Scientist: The target is a Cu(I)-responsive transcriptional regulator from Betaproteobacteria, with this sequence: MNIGEAAAAAGVSAKMIRHYEQIGLLPEAERSESGYRLYGDREVSVLRFVRQSRHLGFSVAQIAELIGLWSDSQRTSREVKAVAQRHLADLEEKRREIEQMMDGLSVLVKACHGNDQPHCAILDKLSRGSPAQHQPQQKPQLKKSRAQAEVTSASTSSPIDLMAWMRGVHVHHDAH

The starting design is a 63-residue minibinder: SKSIEELTDEELEELWEEFKALAVRELRENGYDVEYYLKQMDDDNKNDEFLKFFFEYIREVLQ

Where does it sit?

Colleague: Against a positively charged face that includes the target's Lys15, Arg18, Arg31, Arg37 and Arg54, along with Met16, His19 and Val60. It also reaches the target's C-terminal region. All structures and outcomes here are computed, not measured, so real binding may differ.

Scientist: I'm worried E6D might wreck binding. Should I be?

Colleague: No, it's predicted to enhance it. Glu6, in the binder's N-terminal loop, only grazes the target's Arg54, whereas Asp6 forms a salt bridge with it. The shorter side chain may place the same charge more suitably in this pose. This becomes the best design so far, which the next mutant builds on and is compared with.

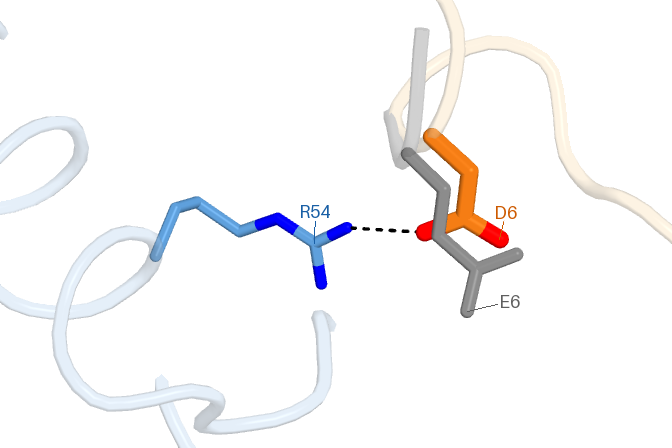
E6D beside the target's Arg54, with the old side chain gray, the new one orange and the target blue. These views use one predicted model apiece and draw its polar contacts as dashes; the text follows the consensus of the predictions, so the two can differ.

Scientist: Verdict on E5A/E56D?

Colleague: Predicted to be beneficial, so both are carried forward. In the loop, Glu5 hydrogen-bonds to the target's His19 and rests against Val60. Ala5 still meets Val60 and bonds to His19 through its backbone. The binder shifts, its Ile4 trading packing for a backbone bond to His19, and its Asp6 trading the Arg54 salt bridge for a backbone bond. Position 56, in helix 3, has no lasting contact either way. Small alanine may let the backbone settle in, but neither mutation is tested alone.

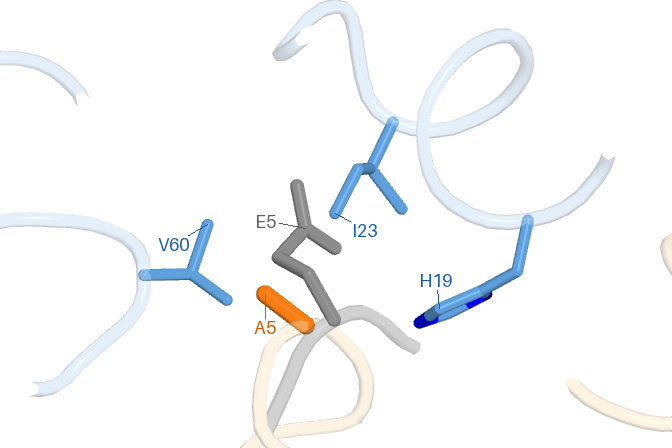
E5A near the target's His19, Ile23 and Val60, with the old binder laid onto the new pose.

Scientist: What happens to binding in the E14Q/E49D mutant?

Colleague: It's expected to stay put, so neither is kept. In helix 1, Gln14 loses glutamate's faint touch on the target's Lys144. In helix 3, Asp49 gains contact with the target's Trp165 and Val169. Gains and losses elsewhere may cancel out.

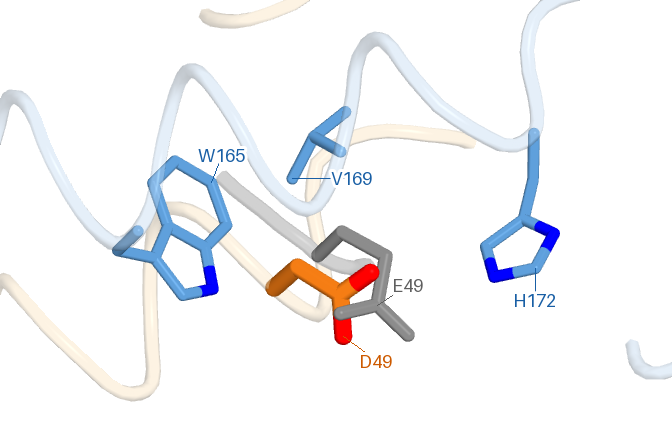
E49D with the target's Trp165, Val169 and His172.

Scientist: Should I worry about E13R/F55L?

Colleague: Yes, binding is predicted to worsen sharply, and the binder can't be placed reliably. The binder's Glu13 pairs with the target's Lys15, which arginine would probably repel. Phe55, in helix 3, lies against the target's Arg18, His19 and Gln22, a surface that smaller leucine may cover poorly. Either could be responsible, and both are dropped.

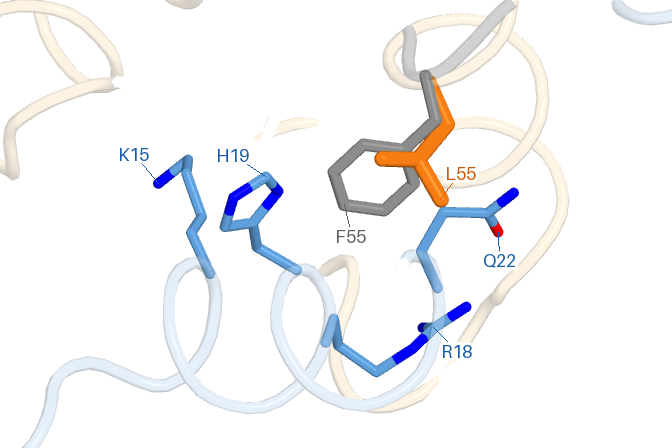
F55L laid onto the earlier pose, with the target's Lys15, Arg18, His19 and Gln22.

Scientist: Your verdict on F19R/L22W?

Colleague: Highly detrimental in the prediction, with no dependable pose, so neither stays. Both sit in helix 1, where Phe19 has no consistent target contact and Leu22 touches the target's Val151. A charge replacing phenylalanine might disturb the binder's own packing, or tryptophan might be too bulky.

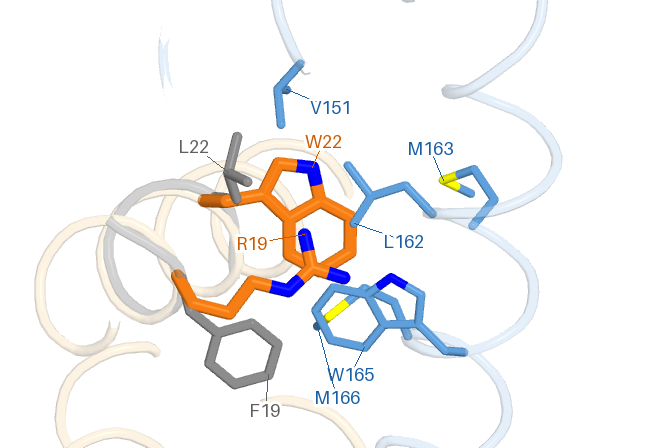
F19R/L22W laid onto the earlier pose, near the target's Val151, Leu162 and Met166.

Scientist: How does binding change with D9P/Y36F?

Colleague: It's predicted to hold steady. At the start of helix 1, Pro9 keeps aspartate's contact with the target's Met16 but loses its hydrogen bond to Ser13. In helix 2, Phe36 meets the target's Val169 and His173, where tyrosine has no stable contact. That may be an even trade, and neither is adopted.

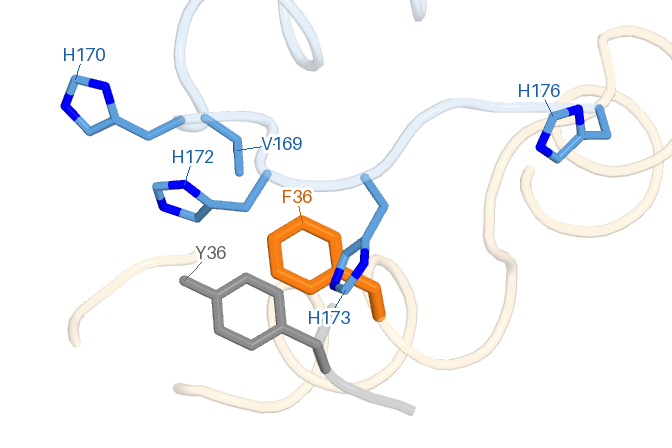
Y36F near the target's Val169, His170 and His173.

Scientist: Could L15I/F55L wreck binding?

Colleague: Yes, a large loss is predicted, and the pose becomes uncertain. The binder's Leu15, in helix 1, has no regular target contact, while Phe55 again gives up its ring against the target's Arg18, His19 and Gln22. Both mutants carrying F55L fare badly, which suggests the ring matters without isolating it. The pair is discarded.

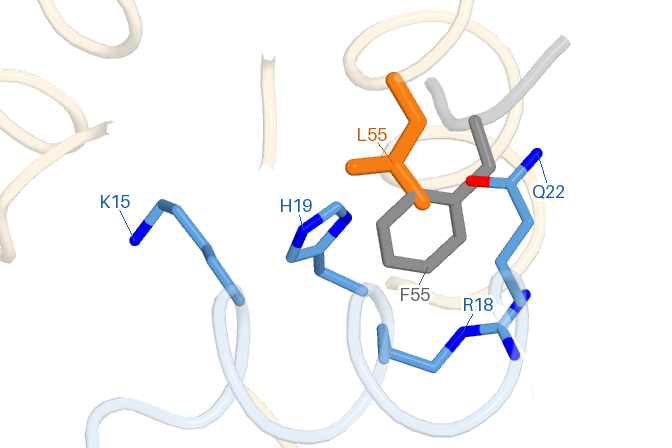
F55L with the target's Lys15, Arg18, His19 and Gln22.

Scientist: Verdict on L7F/L15F?

Colleague: Strongly detrimental, as modelled, with no trustworthy placement, so neither is kept. The binder's Leu7 hydrogen-bonds through its backbone to the target's Arg54. Phenylalanine offers the same backbone, so the trouble may be bulk, either distorting this loop or crowding the binder around position 15.

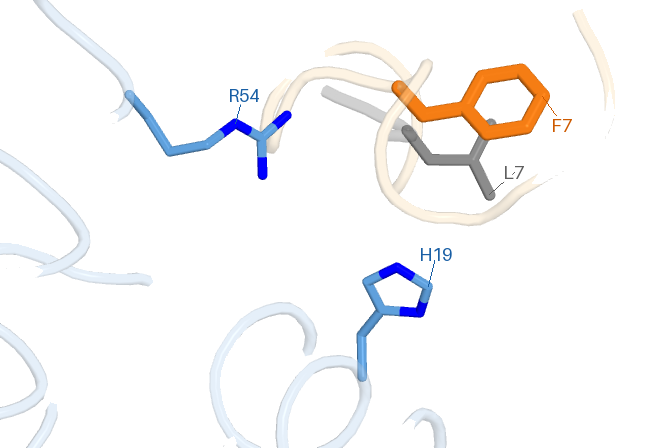
L7F laid onto the earlier pose, with the target's His19 and Arg54.

Scientist: What happens to binding with Y37E/V61T?

Colleague: It's expected to stay about level, though the pose moves. In helix 2, Tyr37's hydrogen bond to the target's Asp174 gives way to one from Glu37 to the target's His170. In helix 3, Val61 rests on the target's Ala147, which Thr61 only brushes. These contacts seem exchangeable, and the best design so far stands.

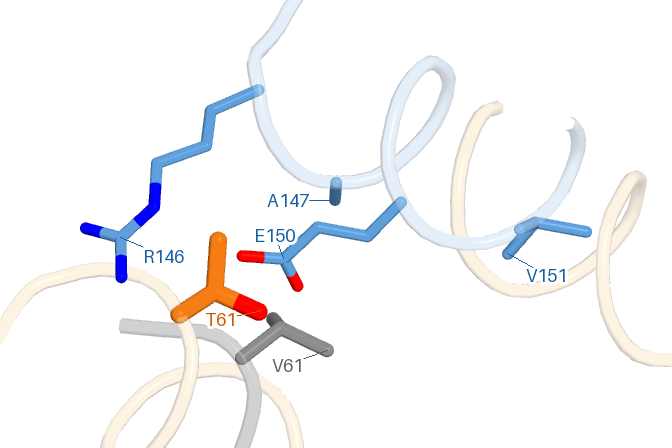
V61T near the target's Arg146, Ala147, Glu150 and Val151.

Scientist: I'm worried D6Y/Y36E might hurt binding. Should I be?

Colleague: Yes, predicted binding falls steeply, leaving no reliable pose. The binder's Asp6 nestles against the target's Ser59 and hydrogen-bonds with Arg54 and the backbone of Val60. Tyrosine may not fit there. The binder's Tyr36 has no firm target contact, but a charge there could also contribute. Both are dropped.

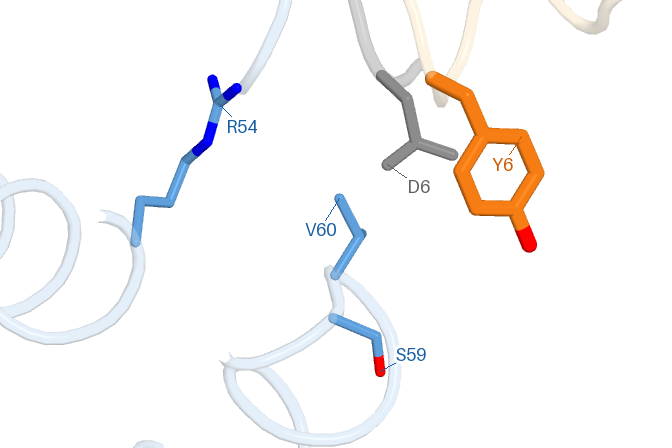
D6Y with the target's Arg54, Ser59 and Val60.

Scientist: And the verdict on A23M?

Colleague: Predicted to be very detrimental, so it's left out. Ala23, in helix 1, has no persistent target contact, while Met23 reaches the target's Leu162 and Met166. However, the pose shifts, and the binder's Asp9 and Tyr57 lose the target's Met16 and Val151, respectively. The contacts don't explain so large a drop, but added hydrophobic contact evidently guarantees nothing.

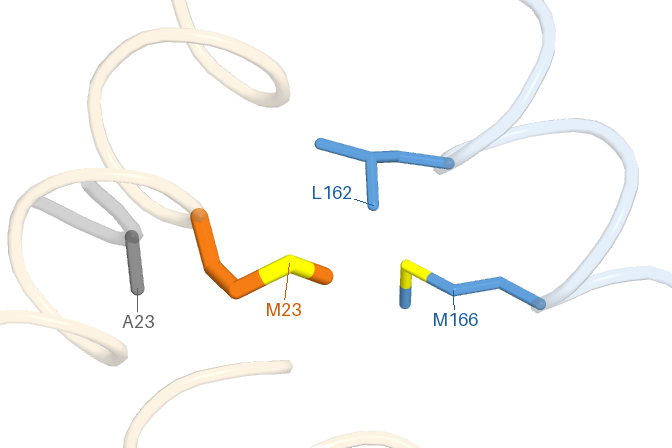
A23M with the target's Leu162 and Met166.

Scientist: What does D9E/E60Y do to binding?

Colleague: It's predicted to go up, and both are carried forward. Like aspartate, the binder's Glu9 hydrogen-bonds to the target's Ser13 and touches Met16, but it also lies against Ser13 and bonds to its backbone, plausibly through its longer reach. The pose adjusts, bringing the binder's Asn45 against the target's Tyr36. Position 60, in helix 3, has no sustained contact before or after, though it may share the credit.

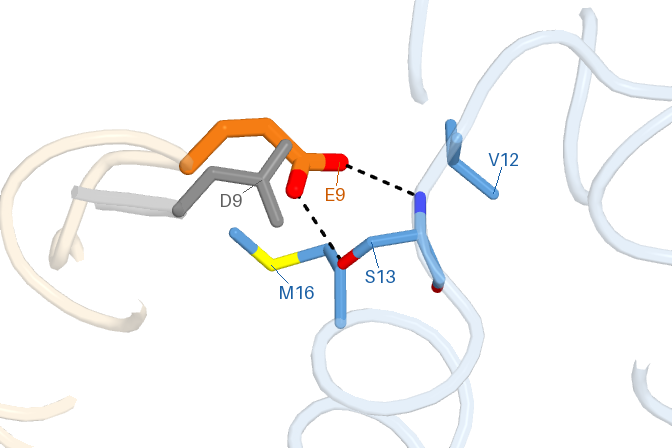
D9E with the target's Val12, Ser13 and Met16.

Scientist: Is F53K cause for worry?

Colleague: Yes, binding is expected to be far weaker, with no clear placement, so Phe53 stays. This helix 3 residue only skims the target's Asp161, which hardly explains the loss. Its ring may support the binder's hydrophobic core, where lysine would be costly.

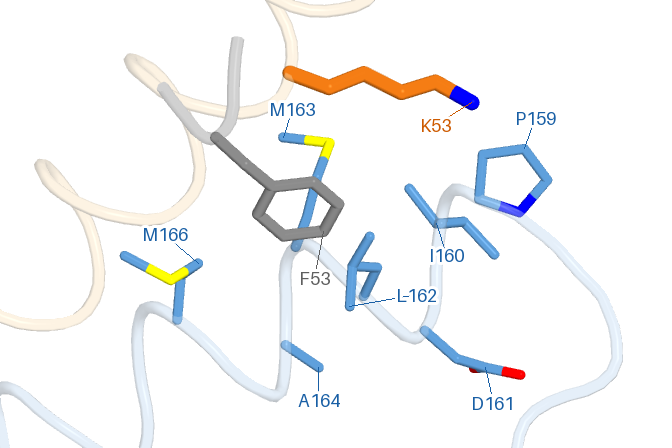
F53K laid onto the earlier pose, near the target's Asp161, Leu162 and Met166.

Scientist: Verdict on D6K/D48W?

Colleague: Severely detrimental by prediction, with the pose unresolved. Asp48, in helix 3, forms salt bridges with the target's Arg18, Arg31 and Arg37, which tryptophan cannot make. The binder's Lys6 would also bring positive charge near the target's Arg54. Either could do the damage, and neither is retained.

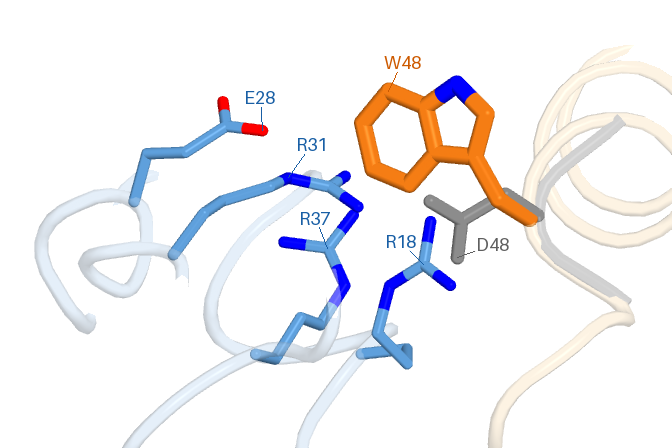
D48W laid onto the earlier pose, with the target's Arg18, Glu28, Arg31 and Arg37.

Scientist: What happens in the D48L/Y57F mutant?

Colleague: Predicted binding goes far down, without a credible pose, so both are rejected. Tyr57, in helix 3, scarcely meets the target's Ala147. The likelier cause is leucine replacing the binder's Asp48, leaving that arginine cluster without its negative partner.

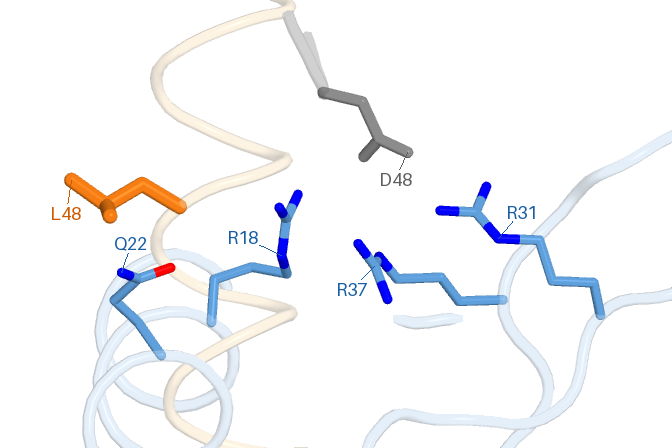
D48L laid onto the earlier pose, with the target's Arg18, Gln22, Arg31 and Arg37.

Scientist: Should I be worried about L22Y/D48S?

Colleague: Yes, binding is predicted to worsen, though less drastically. The binder's Leu22 by now has no stable target contact, while Tyr22 touches the target's Val151 and hydrogen-bonds to Ser158. The binder's Ser48 exchanges the salt bridges for a hydrogen bond to the target's Arg18. That bond or the tyrosine may soften the loss of charge, but neither mutation is kept.

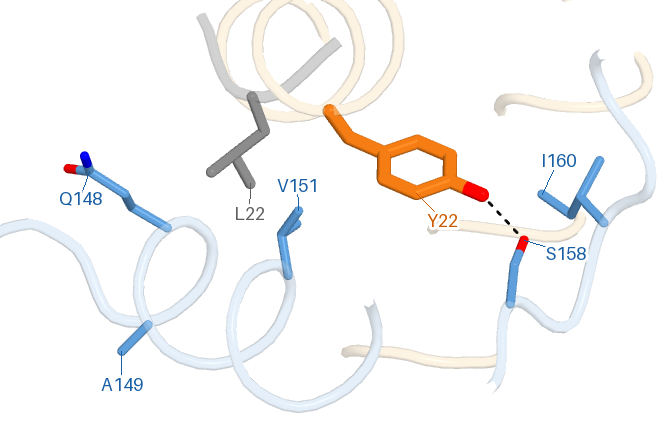
L22Y near the target's Val151, Ser158 and Ile160.

Scientist: Which design is best overall?

Colleague: The one carrying E5A/E6D/D9E/E56D/E60Y. It's predicted to bind far better than the start, with a confidently modelled interface. Its sequence is: SKSIADLTEEELEELWEEFKALAVRELRENGYDVEYYLKQMDDDNKNDEFLKFFFDYIRYVLQ

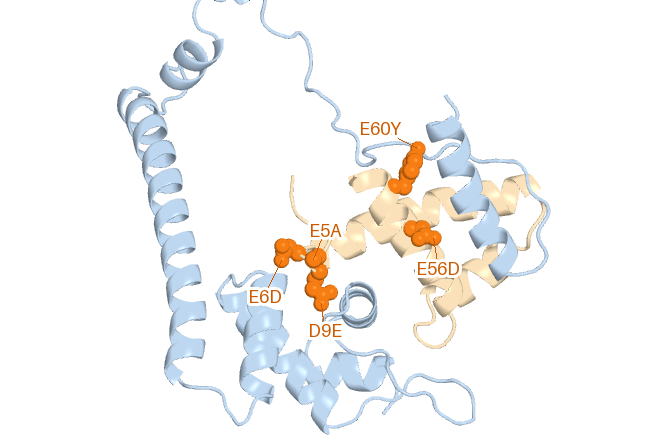
The final complex, with the target pale blue, the binder pale orange and side chains that differ from the start as orange spheres.

Scientist: So what does this target want from a binder?

Colleague: The predictions favor a negative side chain at binder position 48, facing the target's Arg18, Arg31 and Arg37, and an aromatic ring at 55, over the target's Arg18, His19 and Gln22. They favor a loop at positions 4 to 7 whose backbone bonds to the target's His19 and Arg54, with compact Ala5 and Asp6, followed by Glu9 reaching the target's Ser13. The binder's Leu12, Trp16 and Leu51 add hydrophobic packing along the target's Lys15, Met16 and Arg18.

They disfavor removing the charge at binder position 48, adding bulk at 6, 7 or 23, and placing positive charge at 6, 13, 19 or 53, although of these only 23 and 53 are tested alone. Extra contacts with the target's C-terminal region bring no clear predicted benefit, so the favored design concentrates on the positively charged face.